# Fitting a nanobody to a DUF5615 protein

The surface this nanobody covers, on a DUF5615 domain-containing protein from Halobacteriaceae, has two characters. A loop presents a tryptophan among charged side chains, while a helix and nearby strands form a hydrophobic patch.

Target sequence: MVSSDMPPSEEAREIFTDLGYEVTGDAENSFRAAREWKEIDVLAVTDDVRTDEGDRMRCFVTWNDHVDRLERVLAAEEHGAEWAVIGVAEDGDYEVARAPPTA

Starting nanobody: QWQLVESGGGLVQAGGSLRLSCTASGFTVSWYVMGWYRQTAGNEREWVAFITSDGSIYYADSVKGRFTISRDNAKNTVYLQMNSLKPEDTAVYYCATYPVTPLAFLLDDLYWGQGTPVTVSS

Computed backbone of the complex, before any changes:
């Protein structure tokens, strides 16, 4: 059995660090990532997504088998800023499932 | 085929103003993150201003209060109004956007125009 109850928080920090972002913040499942003009709130999530009102760009990081549901939930909501979704495999591999621009 | 065509550059005295234009074809500018970079001789390109699809706007600290980015969706055009110009604003200005590749946004793999040169004399 794979434990997907815990969001991929450490994986998300590693991904953004490897992509060259400055990662800050001490919350367990969220952090700020900054690079060039972009300041992104990164949220590691599983099956419960709460979208607080915010005016900052957000990137949601979740396990691969949660990506499709997460995208559908987020696409149905109104966003005040650009948003992205990253899916993570248990071995740490990842894919960007959705990011601006979108067709 | 995507194209970005910059115009509006030129020679201007310090304290003056210029308005740069970037007209896009092949895609709708309001659906994309659009922006401006500039490059001085011997240096890497640096970001100047960006506007997102939802209308959020970002400026580099060195241009805040002097430059204004905007877009005209009917003309499929993004503008950079540059006021209170300084000699250090001398650069080639490039219009930029992110291609439809999800990783491009995170890595800043940008699609560029050919640039429009701006010279600010003292």
């Amino acid at each position: 059995m794979v434990s997907s109850d815990m969001p991929p928080s450490e994986e998300a920090r590693e991904i953004f660090t490897d992509l060259g972002y400055e990662v800050t913040g001490d919350a367990e499942n969220s952090f700020r990532a900054a690079r060039e003009w972009k300041e992104i709130d990164v949220l590691a999530v599983t099956d419960d997504v709460r979208t607080d009102e915010g005016d900052r760009m957000r990137c949601f990081v979740t396990w691969n088998d949660h990506v499709d549901r997460l995208e559908r939930v987020l696409a149905a909501e109104e966003h005040g800023a650009e948003w992205a979704v990253i899916g993570v495999a248990e071995d740490g591999d990842y894919e960007v499932a959705r990011a601006p621009p979108t067709a | 085929q995507w194209q970005l065509v910059e115009s509006g550059g030129g020679l201007v005295q310090a304290g003056g103003s210029l308005r740069l234009s970037c007209t896009a074809s092949g895609f709708t500018v309001s659906w994309y993150v659009m922006g401006w970079y500039r490059q001085t001789a011997g240096n890497e390109r640096e970001w100047v201003a960006f506007i997102t699809s939802d209308g959020s706007i970002y400026y580099a600290d060195s241009v805040k209060g002097r430059f204004t980015i905007s877009r005209d969706n009917a003309k499929n055009t993004v503008y950079l109004q540059m006021n209170s110009l300084k000699p250090e604003d001398t650069a080639v200005y490039y219009c930029a956007t992110y291609p439809v590749t999800p990783l491009a946004f995170l890595l800043d793999d940008l699609y560029w125009g050919q640039g429009t040169p701006v010279t600010v004399s003292s």

Every structure and every effect on binding here comes from computation, not experiment. Numbering runs sequentially along each chain rather than following an antibody scheme. Each candidate makes its swaps in the parent sequence, the best binder so far.

## Candidate 1

Problem: How do Phe105→Ile and Leu106→Trp change binding?

Solution: They erode predicted binding. In the parent's CDR3, Phe105 rests against target Trp37, Lys38 and Pro100, while Leu106 nestles among target Phe16, Leu19, Ile86 and Val96. The candidate has no reliable pose; tryptophan may be too bulky, or isoleucine too small.

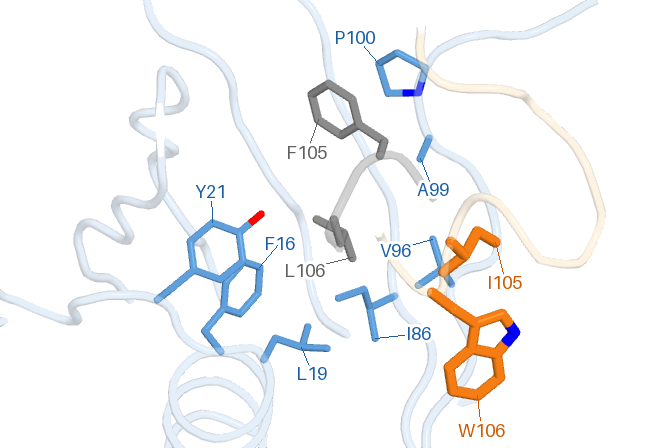
Phe105→Ile and Leu106→Trp overlaid on the parent's pose, with old side chains gray, new ones orange and target residues, including Phe16 and Val96, blue. Only one of the repeated predictions is pictured each time, with dashes for its possible hydrogen bonds; some don't hold up in repeat predictions, and the text doesn't count them.

## Candidate 2

Problem: Is binding impaired by Phe50→Leu and Phe105→His?

Solution: Yes, predicted binding is impaired. Both phenylalanines, in CDR2 and CDR3, lie against target Trp37. Smaller or more polar replacements may cover its ring poorly, though their placement is uncertain.

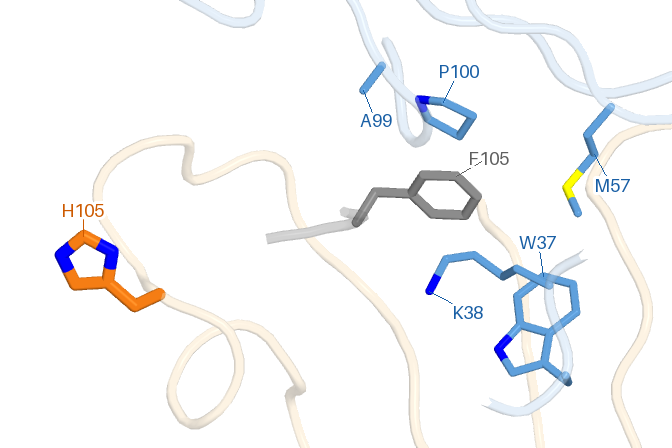
Phe105→His overlaid on the parent's pose near target Trp37 and Lys38.

## Candidate 3

Problem: Do Asp54→Ser and Leu107→Phe improve binding, or are they a liability?

Solution: They are a predicted liability. The parent's Asp54 hydrogen-bonds to the backbone of target Ala81, and Leu107 touches target Leu19. Serine removes a like charge near target Glu82, but without a dependable pose the net loss remains unexplained.

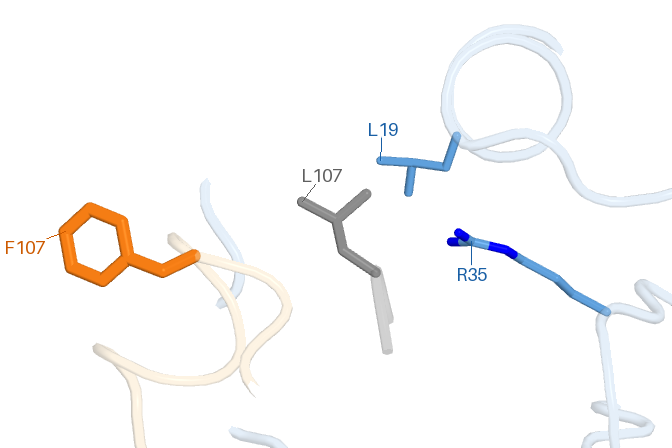
Leu107→Phe overlaid on the parent's pose near target Leu19 and Arg35.

## Candidate 4

Problem: How do Pro102→Ile and Asp108→Asn alter the interaction?

Solution: The computed interaction is diminished, with no clear pose. In the parent's CDR3, Pro102 meets target Val96, and Asp108 forms salt bridges with target Arg35 and Lys38. Lost rigidity or lost charge could contribute.

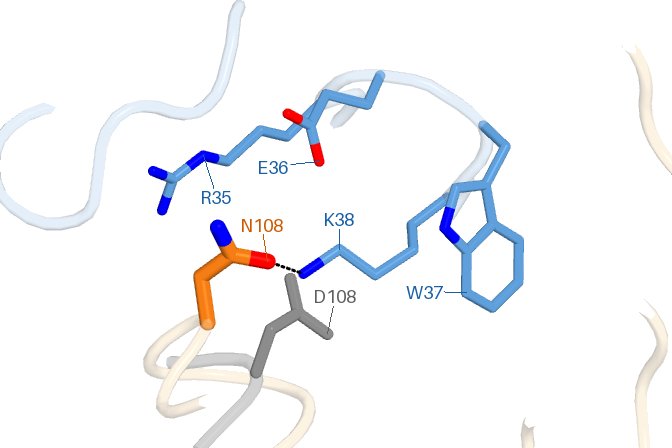
Asp108→Asn beside target Arg35, Glu36 and Lys38.

## Candidate 5

Problem: What do Tyr32→Asn and Thr52→Pro do to binding?

Solution: They weaken modelled binding and leave the pose uncertain. The parent's Tyr32, in CDR1, leans on target Pro101, and Thr52 on target Trp37 and Glu82. Asparagine offers less surface, and proline may distort CDR2.

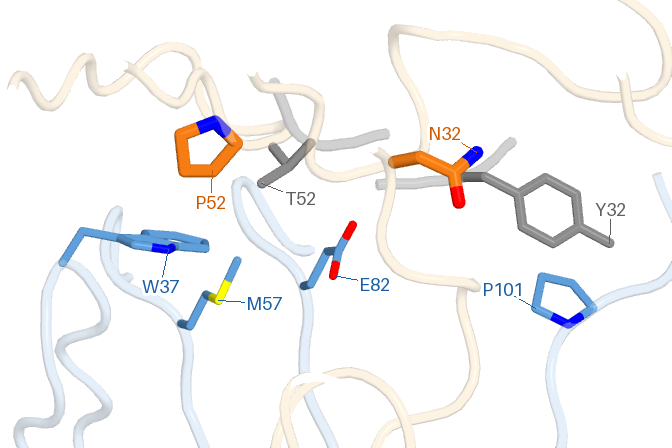
Tyr32→Asn and Thr52→Pro with target Trp37, Glu82 and Pro101.

## Candidate 6

Problem: Do Ser53→Tyr and Pro102→Gln impair binding?

Solution: Yes, according to the prediction, which cannot place this candidate reliably. Tyrosine may disrupt the hydrogen bonds between binder Ser53 and target Glu82, while polar glutamine may suit target Val96 less than proline does.

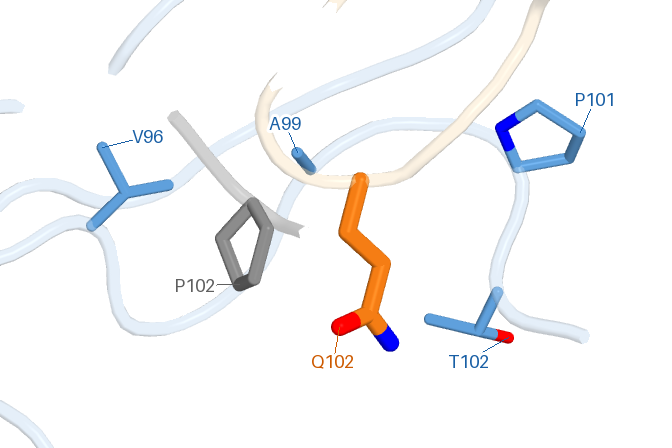
Pro102→Gln near target Val96 and Pro101.

## Candidate 7

Problem: Are Phe50→Tyr and Tyr98→Lys an improvement or a liability?

Solution: They are a computed liability. Both parent rings press against target Trp37, and Tyr98 also hydrogen-bonds to it. Flexible lysine probably cannot play that double role, though no trustworthy pose shows which swap matters.

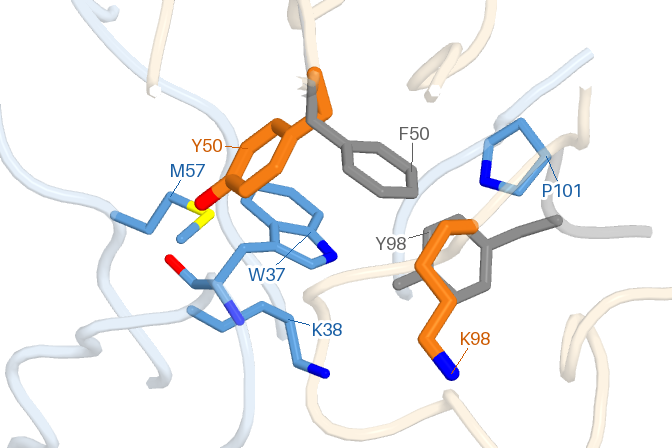
Phe50→Tyr and Tyr98→Lys overlaid on the parent's pose around target Trp37.

## Candidate 8

Problem: What happens to the interaction with Pro102→Tyr and Asp108→Glu?

Solution: It is predicted to diminish, and the geometry is unresolved. Tyrosine may crowd target Val96, while glutamate keeps the charge but may overreach the salt bridges to target Arg35 and Lys38.

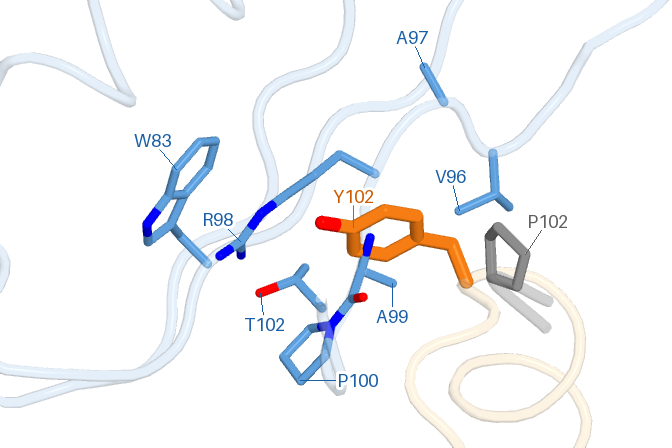
Pro102→Tyr overlaid on the parent's pose near target Trp83 and Val96.

## Candidate 9

Problem: How does binding respond to Tyr32→Ile and Asp108→Tyr?

Solution: Predicted binding erodes. The binder gives up both the ring against target Pro101 and the charge facing target Arg35 and Lys38. No convincing pose shows what replaces those contacts.

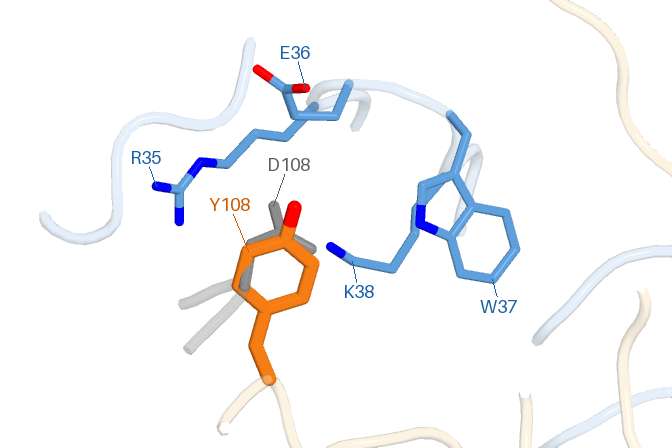
Asp108→Tyr overlaid on the parent's pose beside target Arg35 and Lys38.

## Candidate 10

Problem: Is binding impaired by Phe50→Trp and Ser56→Thr?

Solution: Yes, modelled binding suffers, so the starting nanobody remains the parent sequence. Its Phe50 sits against target Trp37, while Ser56 only grazes target Gly80. Extra bulk may crowd CDR2, but the pose is too uncertain to tell.

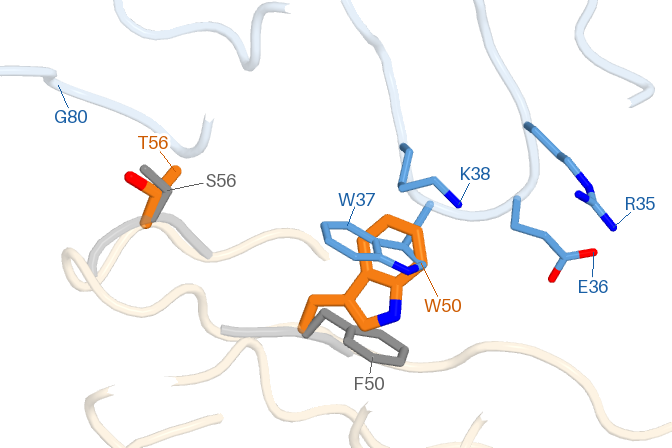
Phe50→Trp and Ser56→Thr overlaid on the parent's pose with target Trp37 and Gly80.

## Candidate 11

Problem: Do Leu107→Lys and Asp108→Asn improve binding, or are they a liability?

Solution: They improve predicted binding, and both enter the parent sequence. Lys107 keeps leucine's contact with target Leu19 and the backbone hydrogen bond to target Arg35. Asn108 trades the salt bridges for packing against Arg35 and hydrogen bonds to target Glu36 and Lys38; a neutral amide may suit this mix of charges.

Elsewhere, binder Tyr37 and Leu103 gain packing against target Glu36 and Val96 respectively, and binder Asp54 gains a backbone hydrogen bond to target Glu82. Asp108→Asn also appears in the less successful candidate 4, so the accompanying swap matters.

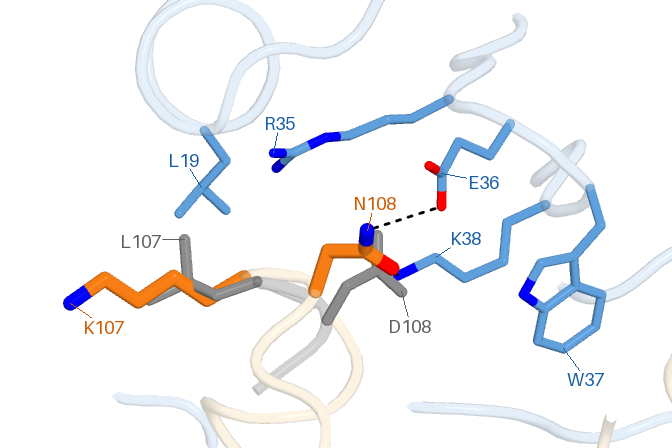
Leu107→Lys and Asp108→Asn with target Leu19, Arg35, Glu36 and Lys38.

## Candidate 12

Problem: How do Phe105→Tyr and Asn108→Trp alter the interaction?

Solution: The computed interaction is greatly diminished, with no credible pose. The parent's Phe105 fits among target Trp37, Lys38, Met57, Ala99 and Pro100, perhaps leaving no room for a hydroxyl. Tryptophan is also unlikely to reproduce Asn108's hydrogen bonds.

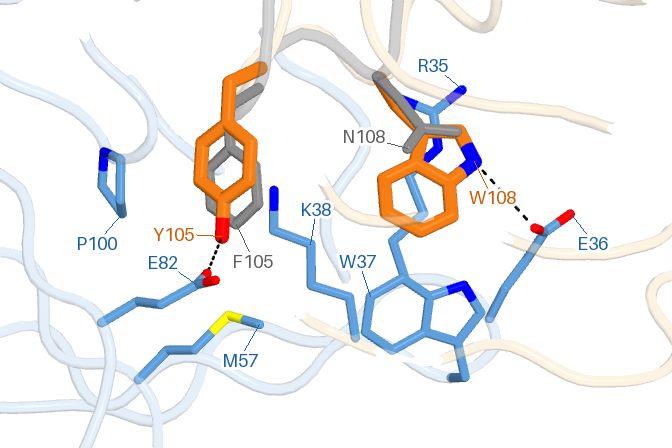
Phe105→Tyr and Asn108→Trp near target Glu36, Trp37, Lys38 and Met57.

## Candidate 13

Problem: How do Trp31→Ala and Val100→Pro change binding?

Solution: They boost predicted binding greatly, and both join the parent sequence. Binder Trp31, in CDR1, only brushes target Pro101, Thr102 and Ala103; alanine brushes just Pro101. Binder position 100 skims that same proline before and after, and Asp54 loses its backbone hydrogen bond to target Glu82.

These contacts do not explain the gain. Proline may steady CDR3, or alanine may remove awkward bulk, but neither is tested alone.

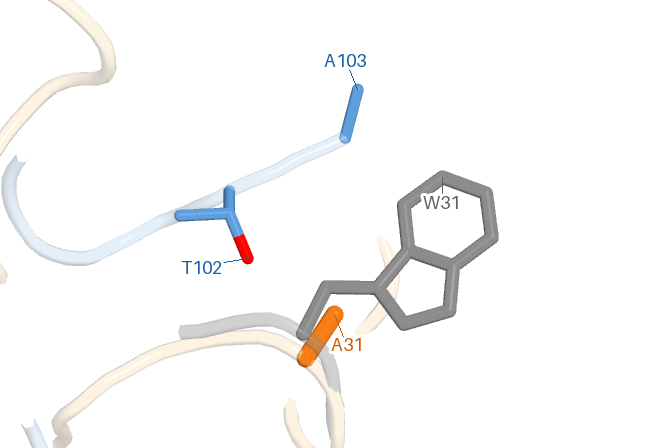
Trp31→Ala near target Thr102 and Ala103.

## Candidate 14

Problem: Do Tyr98→Val and Leu106→Val impair binding?

Solution: Yes, predicted binding is severely impaired, and no firm pose emerges. Valine lacks the ring and hydroxyl that Tyr98 offers target Trp37. At binder position 106, it may fall short of target Phe16, Ile86 and Val96.

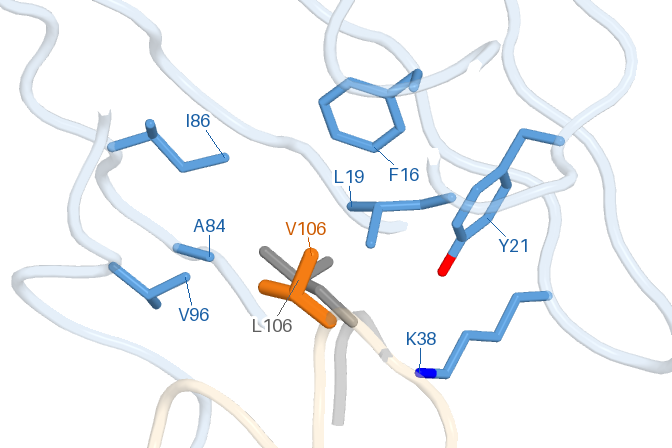
Leu106→Val among target Phe16, Ile86 and Val96.

## Candidate 15

Problem: Are Leu106→Met and Lys107→Glu an improvement or a liability?

Solution: They are a large predicted liability, and the binder shifts position. Met106 touches target Leu19 instead of Phe16, Ile86 and Val96, and the backbone hydrogen bond to target Tyr21 disappears. Glu107 makes no lasting contact, suggesting that this stretch of CDR3 loses its anchor.

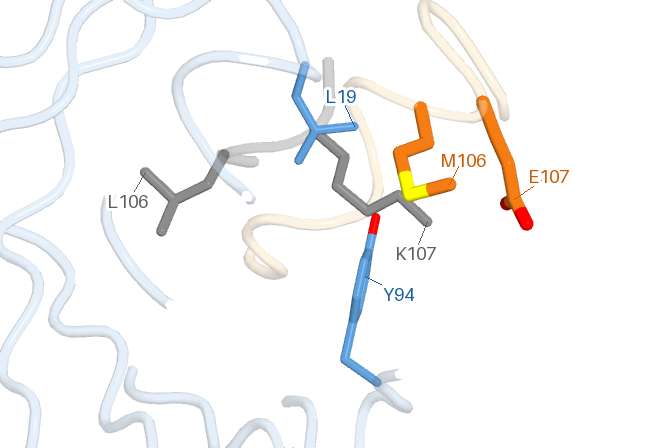
Leu106→Met and Lys107→Glu near target Leu19 and Tyr94, with the parent overlaid on the new pose.

## Candidate 16

Problem: What do Thr52→Tyr and Tyr58→Ser do to the interaction?

Solution: They sharply diminish the modelled interaction. Tyr52 retains threonine's contacts with target Trp37 and Glu82, but Ser58 hardly reaches Trp37, which Tyr58 lies against. Lost aromatic cover is a plausible cause, though added bulk at position 52 may contribute.

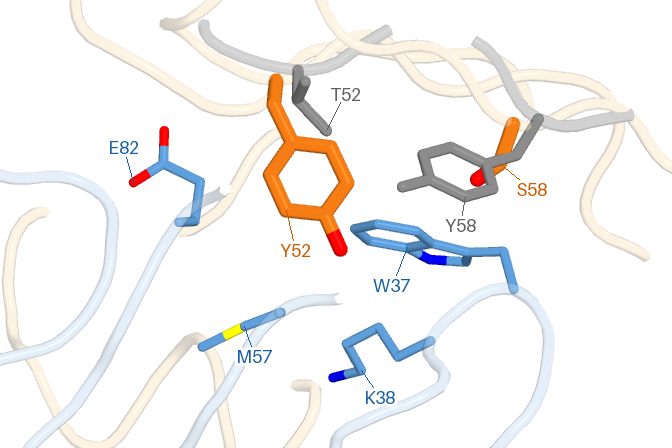
Thr52→Tyr and Tyr58→Ser around target Trp37 and Glu82.

## Candidate 17

Problem: How do Ser53→Thr and Phe105→Glu change binding?

Solution: They erode predicted binding badly, leaving the pose in doubt. Glutamate puts a charge where the parent's ring meets target Trp37, Met57 and Pro100, which is probably costly. Threonine's extra methyl may also disturb hydrogen bonding to target Glu82.

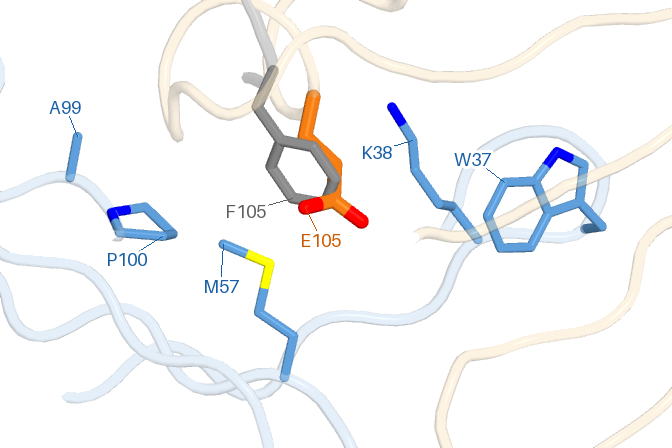
Phe105→Glu beside target Trp37, Lys38, Met57 and Pro100.

## What this target wants

The best design is candidate 13, carrying Trp31→Ala, Val100→Pro, Leu107→Lys and Asp108→Asn. Its predicted binding is far better than the starting nanobody's, and its interface is modelled with moderate confidence.

Final nanobody: QWQLVESGGGLVQAGGSLRLSCTASGFTVSAYVMGWYRQTAGNEREWVAFITSDGSIYYADSVKGRFTISRDNAKNTVYLQMNSLKPEDTAVYYCATYPPTPLAFLKNDLYWGQGTPVTVSS

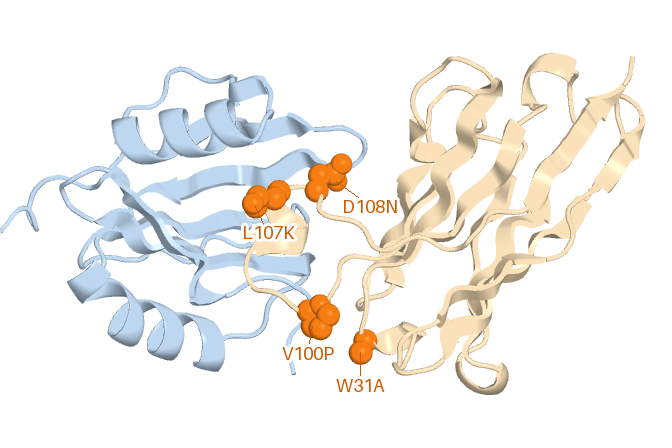
The final complex, with the target pale blue, the binder pale orange and side chains that differ from the start as orange spheres.

The predictions favor surrounding target Trp37 with aromatic rings, supplied by binder Trp47, Phe50, Tyr58, Tyr98 and Phe105. On the hydrophobic patch, they favor binder Leu106 against target Phe16, Ile86 and Val96, supported by binder Pro102 and Leu103.

Small polar side chains supply hydrogen bonds: binder Ser53 to target Glu82, and binder Asn108, favored together with Lys107, to target Glu36 and Lys38. At the rim, binder Ala31 and Pro100 are favored as a pair.

The predictions disfavor candidates that strip or enlarge the rings around target Trp37, or replace binder Ser53, Pro102 or Leu106. Because every candidate carries two swaps, these preferences for individual positions remain inferences.